The starting design is a 118-residue nanobody modelled against a class I SAM-dependent methyltransferase from Actinomycetes, which it meets with all three CDR loops and part of its framework. All structures and binding outcomes here are computational estimates, and none has been measured.

Target: MGDHRSVEDLHAPPALNHPPASFELIMLFAVLTCVPSDTAQRELTAELHRLLAPGGVLYVSDLMLQTDDHHKDRYHRSPAGTPYGVFTTTDGAVCRHHDREHLRGLLADFDLTAERRLEVPTMNGSRATAVQLLAHRR

Starting nanobody: QVKLEESGGGLVQAGGSLRLSCAASGRTGSIFEMGWFRQTPGKERELVAAIDVPDGDTHYADSVKGRFTISRDNAKSTVYLQMNSLKPEDTAVYYCAAQTLIGFSEYWGPGTQVTVSS

In silico complex, binder last:
Amino acid sequence: MGDHRSVEDLHAPPALNHPPASFELIMLFAVLTCVPSDTAQRELTAELHRLLAPGGVLYVSDLMLQTDDHHKDRYHRSPAGTPYGVFTTTDGAVCRHHDREHLRGLLADFDLTAERRLEVPTMNGSRATAVQLLAHRR
Amino acid sequence: QVKLEESGGGLVQAGGSLRLSCAASGRTGSIFEMGWFRQTPGKERELVAAIDVPDGDTHYADSVKGRFTISRDNAKSTVYLQMNSLKPEDTAVYYCAAQTLIGFSEYWGPGTQVTVSS
Repeated sequence: MGDHRSVEDLHAPPALNHPPASFELIMLFAVLTCVPSDTAQRELTAELHRLLAPGGVLYVSDLMLQTDDHHKDRYHRSPAGTPYGVFTTTDGAVCRHHDREHLRGLLADFDLTAERRLEVPTMNGSRATAVQLLAHRR
Repeated sequence: QVKLEESGGGLVQAGGSLRLSCAASGRTGSIFEMGWFRQTPGKERELVAAIDVPDGDTHYADSVKGRFTISRDNAKSTVYLQMNSLKPEDTAVYYCAAQTLIGFSEYWGPGTQVTVSS
């Protein structure tokens, strides 16, 4: 995964051909928002766990649930039965923003050793809530 | 680090169309926002359009709304600006910009000239 092109592989399948413990570091930058399915996310994190060496690091950086009215409206428009935070982009892609509880649950098999919540300015003068997580494979 | 390269600028008659492209290379997986700015001599750069990555939310300056469309490819390494119904007032150097989730750094392209003749 760290040697994988994370930018171009928003919905990349698990890397089944890599041996266990192949990587010391895997970076997930803006990946989880492009994997809205709970099942697909669990499959991804299980594969990341297999690929990391013991004590290896998973570094996550992504956007969280936003609290502004525009995003809340988008989340409420999601189809019934989908988790809160799922939304459809103008291009028709399905994305998901996550809260802290979800991310902690998704990474339950890791030691979450650092968490940083950030408010960052956007190009249009608004602010976005982001998170950075460091998680170690046990 | 991220490197940005614009293309598609040029000379066009008023009422015409141009499509700008911005190719990102390097550590592009960390990009969470890309956009287009423009600058005329003696003025500050102004936002034209921005797109959030990966969620695809877009924002436009009032002066281009309805005429310009920002979009990206599925790989999220290239962003486009479709410029329709061009006016002489749209004449400027157009710059691509990206903001990353690592350190929240901003990266800029060298710019491409768009000239709209009356």

Numbering runs sequentially along each chain, without an antibody scheme, and residues belong to the nanobody unless marked as the target's. Glu33, Phe37, Leu47 and Ala50 gather around target Met123. In CDR2, Asp57 pairs with target Arg74, while CDR3 reaches from target Phe29 across to Val120 and Pro121.

## Design 1: Pro54Ile

Pro54 in CDR2 only grazes target Thr89. Does Pro54Ile help or harm binding?

It is predicted to help, and this design becomes the current lead. Ile54 rests against target Ala30 and Thr33, probably burying nonpolar surface that proline misses.

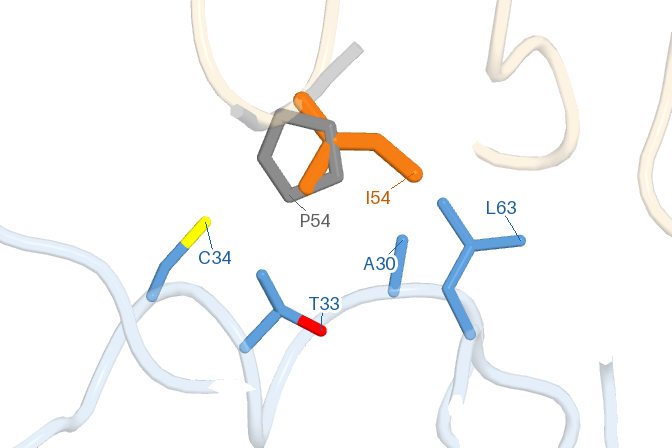
Pro54Ile, with the old side chain in gray, the new one in orange, and target Ala30, Thr33, Cys34 and Leu63 in blue. In every panel, a dashed line is a polar contact in that particular model; the text goes by what most predictions agree on, which may be fewer bonds.

## Design 2: Gln99Ile

Gln99 in CDR3 hydrogen-bonds to the backbone of target Pro121. Should Gln99Ile improve, impair or maintain binding?

It is expected to maintain it, and the current lead stays. Ile99 lies against target Met123, so new packing may offset the lost bond.

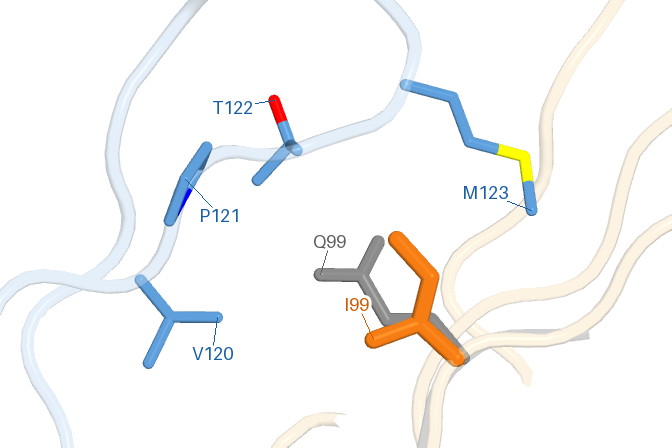
Gln99Ile beside target Pro121 and Met123.

## Design 3: Gly103Ala

Gly103 in CDR3 brushes target Gln132. Does Gly103Ala make the nanobody less sticky?

No, it is modelled as about equally sticky, and glycine stays. Ala103 makes no lasting target contact, so its methyl group seems to add little.

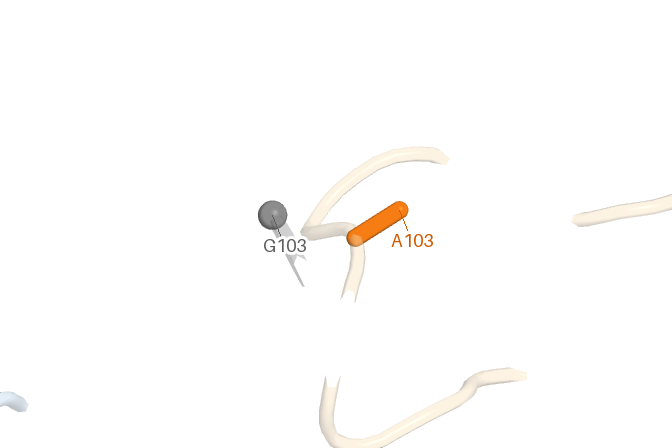
Gly103Ala in close-up.

## Design 4: Leu101Gly

Leu101 in CDR3 sits against target Ala30 and Ser61, and its backbone hydrogen-bonds to target Ser61 and Gln132. Is binding up, down or flat after Leu101Gly?

Predicted binding is down, so leucine stays. No reliable pose emerges, but removing the side chain plausibly costs packing and loosens the loop.

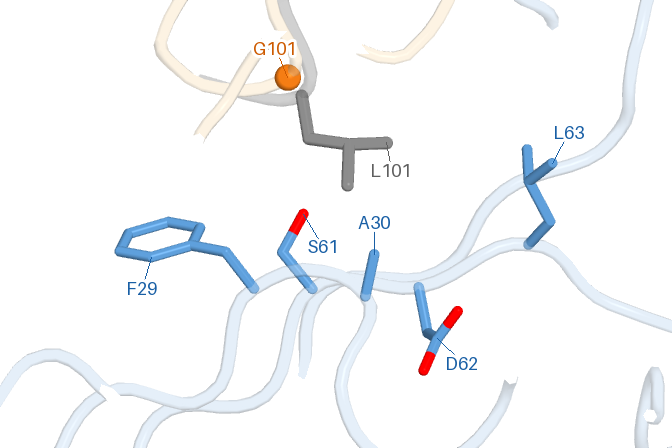
Leu101Gly beside target Phe29, Ala30 and Ser61.

## Design 5: Gln99Lys

Gln99 still bonds to the backbone of target Pro121. Does the Gln99Lys design bind more tightly than the current lead?

Yes, it is predicted to, and it takes over. Lys99 keeps that bond, and Leu101 gains contact with target Phe29. Lysine may suit the site by combining a hydrogen-bond donor with a long nonpolar stem.

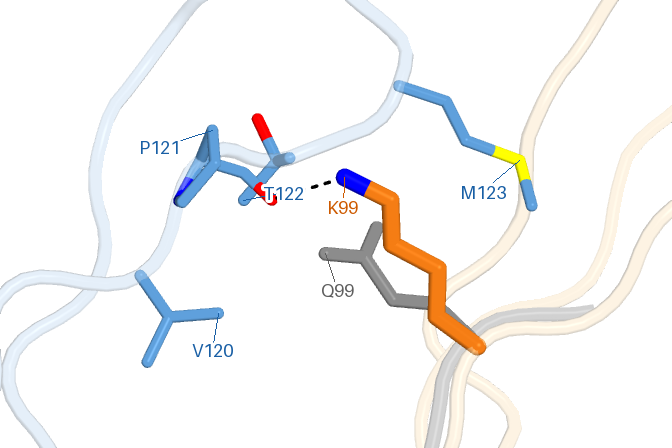
Gln99Lys beside target Pro121 and Met123.

## Design 6: Glu33Pro

Glu33 in CDR1 lies against target Thr122 and Met123 and hydrogen-bonds to the latter's backbone. Is Glu33Pro helpful or harmful?

It is predicted to be very harmful and is dropped. The variant has no trustworthy pose. Proline cannot make glutamate's hydrogen bond and may also distort the local backbone.

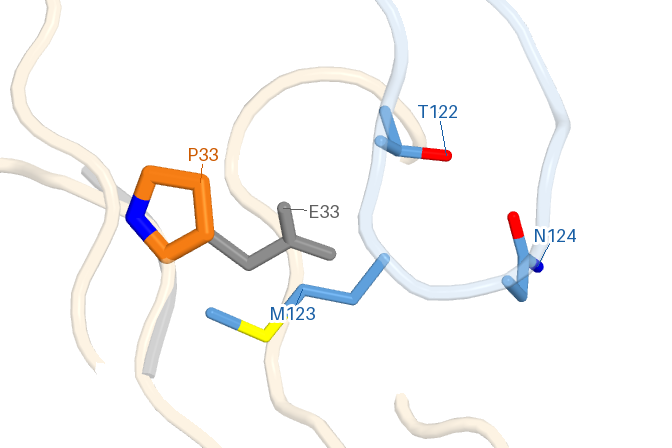
Glu33Pro laid onto the earlier design's pose, with target Thr122, Met123 and Asn124.

## Design 7: Gly35Phe

Gly35, at the end of CDR1, lightly touches target Met123. Is Gly35Phe likely to improve, impair or maintain binding?

It severely impairs computed binding, so glycine stays. The complex cannot be placed with confidence, but a ring here probably takes space that target Met123 needs.

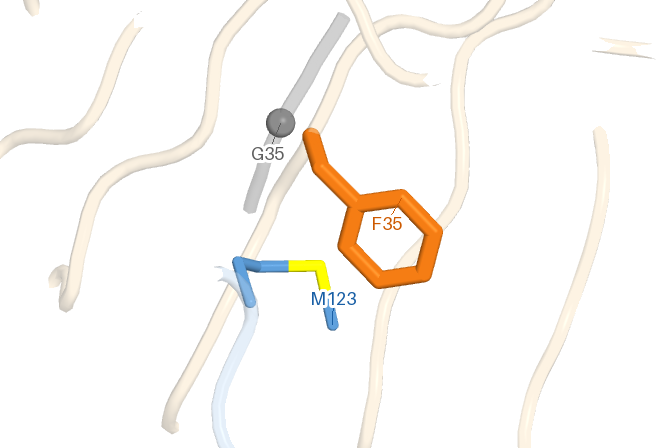
Gly35Phe beside target Met123.

## Design 8: Leu101Val

Leu101 now contacts target Phe29, Ala30 and Ser61, with backbone bonds to target Ser61 and Gln132. Does Leu101Val loosen the nanobody's hold?

Yes, the modelled hold is weaker, and leucine stays. Valine touches the same residues but loses the bond to target Gln132. Phe32 gains target Leu63, while Ile54 leaves target Ala30 and Thr33, suggesting that the shorter, beta-branched side chain shifts how the nanobody sits.

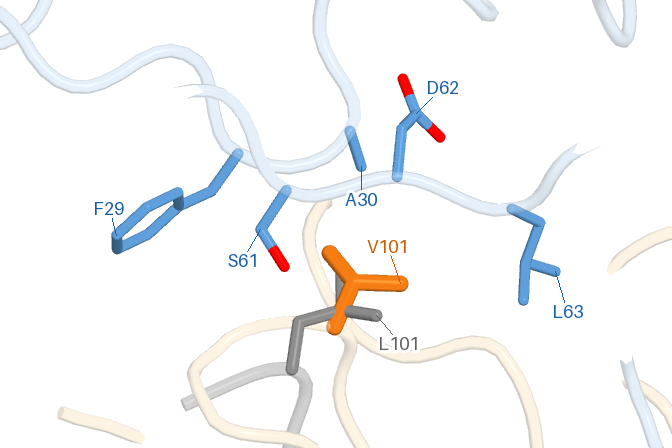
Leu101Val beside target Phe29, Ala30 and Ser61.

## Design 9: Asp55Glu

Asp55 in CDR2 rests on target Phe87 and makes a salt bridge and a backbone hydrogen bond to target Arg74. Does Asp55Glu move binding up or down, or leave it flat?

Predicted binding goes up, and the mutation is carried forward. Glu55 keeps the salt bridge and packing, and hydrogen-bonds to target His71 and His97. Its backbone and that of Gly56 also bond to target Thr90. The longer reach into this polar patch seems to outweigh Ile54 losing target Thr33 and Leu101 losing target Phe29.

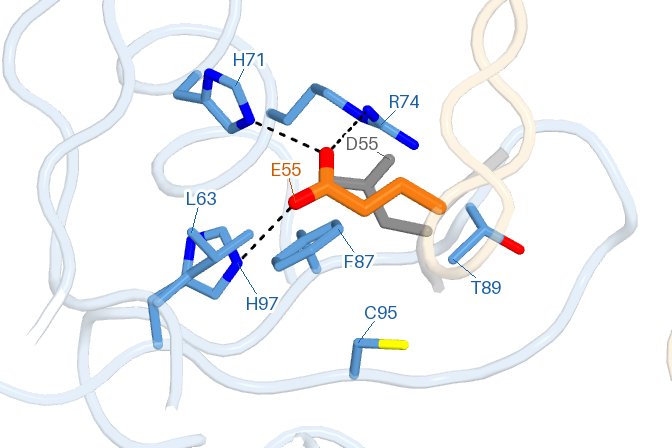
Asp55Glu among target His71, Arg74, Phe87 and His97.

## Design 10: Ile102Leu

Ile102 in CDR3 leans on target Phe29. Does Ile102Leu give tighter binding than the current lead?

Yes, computed binding is tighter, making this the current lead. Leu102 reaches both target Phe29 and Tyr59, and Leu101 regains target Phe29. Branching farther from the backbone probably fits these rings better.

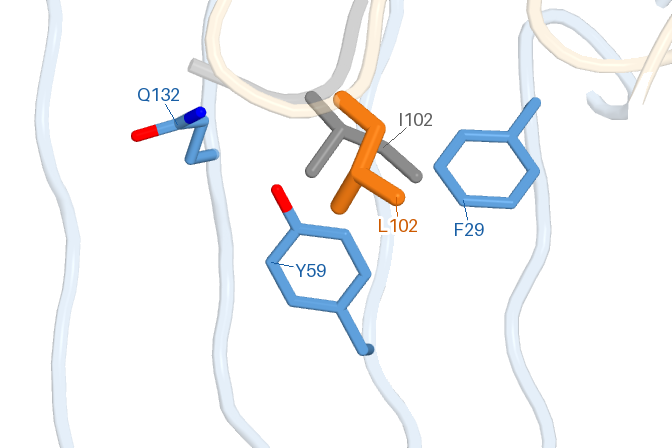
Ile102Leu beside target Phe29, Tyr59 and Gln132.

## Design 11: Gly29Asp

Gly29 in CDR1 skims target Phe29. Does Gly29Asp help or harm binding?

Neither, really, in the prediction, so the current lead stands. Asp29 contacts target His11 and Phe29 but lies near target Asp9, where repulsion may cancel the gain.

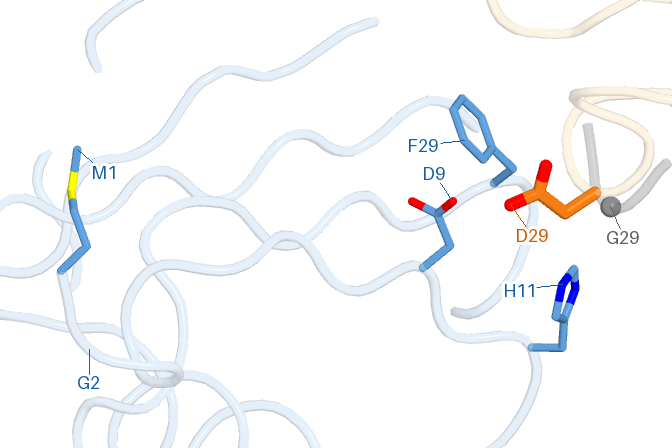
Gly29Asp beside target Asp9, His11 and Phe29.

## Design 12: Phe104Ile

Phe104 in CDR3 covers target Leu118, Val120, Ala130 and Gln132. Should Phe104Ile strengthen, weaken or preserve binding?

It is expected to weaken it and is dropped. Ile104 has no stable target contact, so it apparently lacks the ring's reach. Leu101 loses target Phe29, and new contacts elsewhere with target Val120, Pro121 and Gln132 do not compensate.

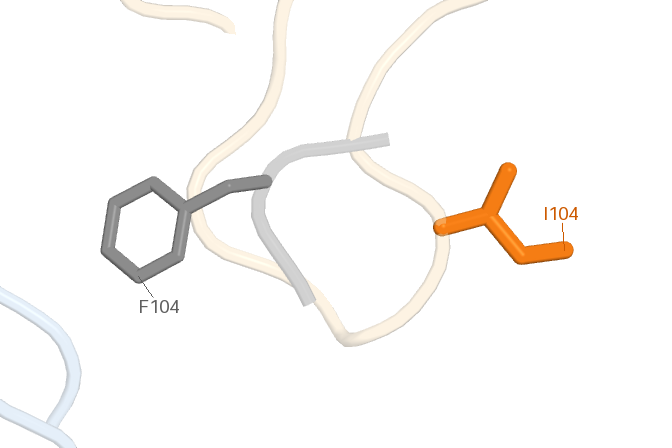
Phe104Ile, with the old nanobody laid onto the new pose.

## Design 13: Phe104Pro

Phe104 still covers the largely nonpolar patch around target Leu118 and Val120. Does Phe104Pro make the nanobody less sticky?

Yes, it is predicted to be less sticky, and phenylalanine stays. Pro104 also fails to engage the patch, which likely explains the decline. Phe32 and Leu101 gain contacts, but Ile54 loses target Ala30 and Leu101 loses target Phe29.

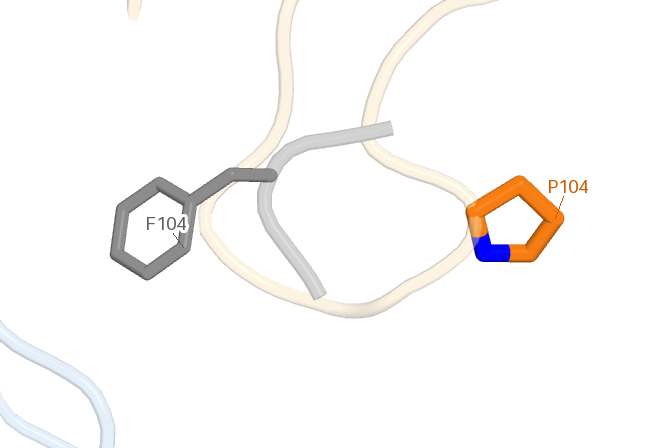
Phe104Pro, with the old nanobody laid onto the new pose.

## Design 14: Ala98Pro

Ala98, at the base of CDR3, just reaches target Met123. Is binding up, down or flat after Ala98Pro?

Computed binding is sharply down, so alanine stays. No dependable pose shows why, though proline may disrupt the strand leading into CDR3.

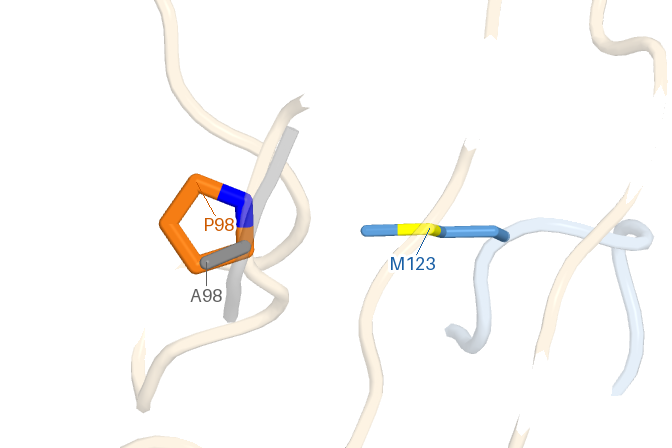
Ala98Pro laid onto the earlier design's pose, with target Met123.

## Design 15: Gly29Arg

Gly29 still only grazes target Phe29. Does the Gly29Arg design bind more tightly than the current lead?

No, predicted binding is essentially unchanged, and the mutation is not kept. Arg29 hydrogen-bonds to the backbone of target Asp9, which may only just repay the cost of ordering a flexible side chain.

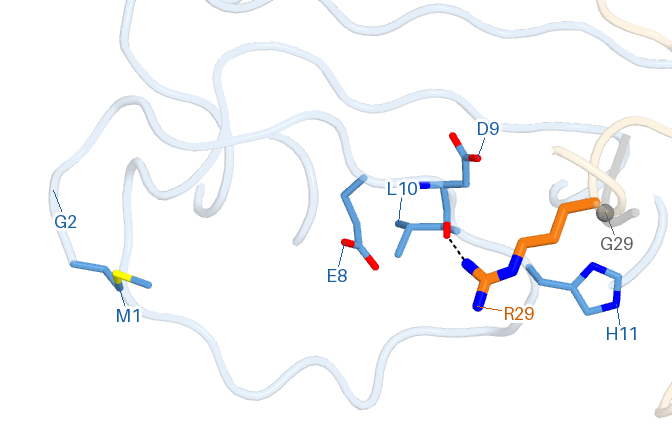
Gly29Arg beside target Glu8, Asp9 and His11.

## Design 16: Leu101Gln

Leu101 nestles against target Phe29, Ala30 and Ser61, with a backbone bond to that serine. Is Leu101Gln helpful or harmful?

The predicted harm is large, and leucine stays. Gln101 loses target Phe29 but keeps the other contacts. That alone hardly explains so large a drop; burying a polar amide in leucine's place may add a penalty.

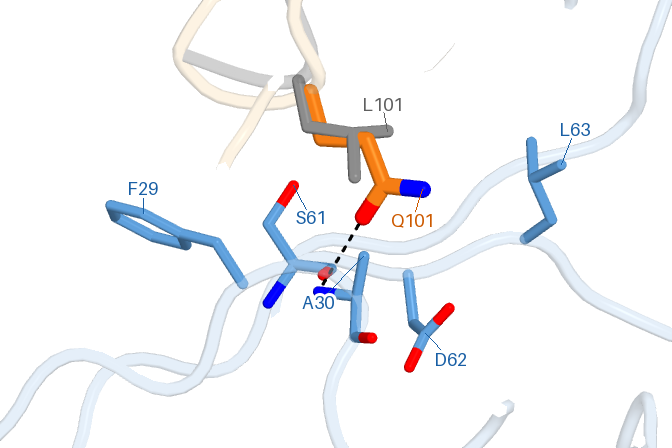
Leu101Gln beside target Phe29, Ala30 and Ser61.

## Design 17: Gly35Ile

Gly35 remains in faint contact with target Met123. Should Gly35Ile improve, impair or maintain binding?

It is expected to impair it greatly and is dropped. As with phenylalanine, no reliable pose results, suggesting that bulk does not fit here.

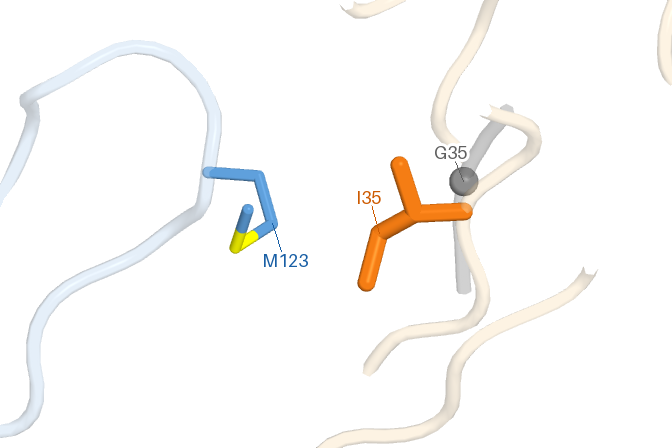
Gly35Ile beside target Met123.

## Design 18: Gly29Asp/Asp52Met/Gly103Asp

Gly29 and Gly103 brush target Phe29 and Gln132 respectively, while Asp52 in CDR2 has no consistent target contact. Does Gly29Asp/Asp52Met/Gly103Asp make the nanobody less sticky?

No, it is modelled as stickier and becomes the current lead. Asp29 touches target His11 near the like-charged target Asp9, Met52 grazes target Leu63 and Thr122, and Asp103 brushes target Gln132. Leu101 adds contact with target Asp62 and a backbone bond to target Gln132. Glu55 settles against target His97 but loses its bonds to target His71, Arg74 and Thr90.

These contacts offer no clear explanation, and no single mutation can take the credit. Gly29Asp alone changes little, so the gain presumably involves at least one of the others.

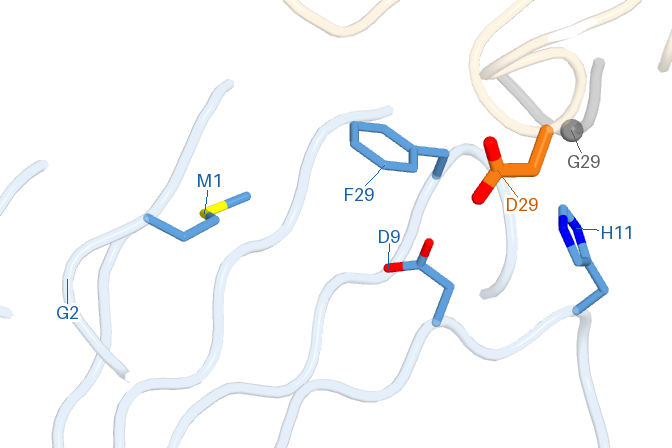
Gly29Asp, one of the three mutations, beside target Asp9, His11 and Phe29.

## What the predictions favor

Design 18 is the best overall, with far better predicted binding than the start and a confidently modelled interface. It carries Gly29Asp/Asp52Met/Pro54Ile/Asp55Glu/Gln99Lys/Ile102Leu/Gly103Asp.

Final nanobody: QVKLEESGGGLVQAGGSLRLSCAASGRTDSIFEMGWFRQTPGKERELVAAIMVIEGDTHYADSVKGRFTISRDNAKSTVYLQMNSLKPEDTAVYYCAAKTLLDFSEYWGPGTQVTVSS

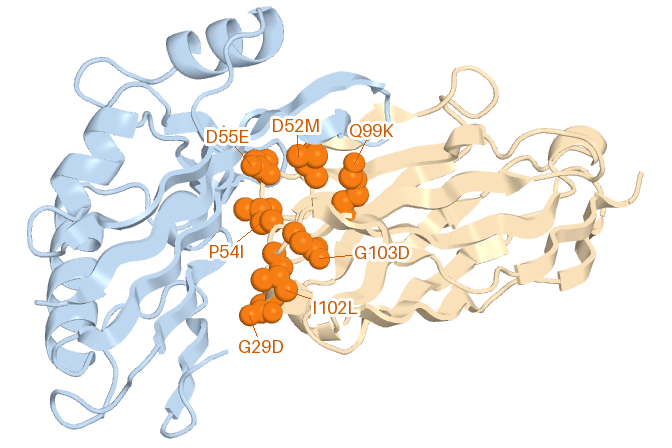
The final complex, with the target in pale blue, the nanobody in pale orange, and side chains that differ from the start as orange spheres.

The predictions favor well-fitted hydrophobic side chains in CDR3: leucines at 101 and 102 around target Phe29, and phenylalanine at 104 across target Leu118, Val120 and Ala130. In CDR2, they favor nonpolar Ile54 against target Ala30 and the longer acid Glu55 reaching target His97.

Target Met123 appears to be the other anchor, cradled by Glu33, Phe37, Leu47, Ala50 and Lys99, with Glu33 and Lys99 also hydrogen-bonding to the target backbone. Positions 29 and 103 look tolerant. The predictions argue against bulk at 35, proline at 33 or 98, a smaller or polar side chain at 101, and loss of the ring at 104.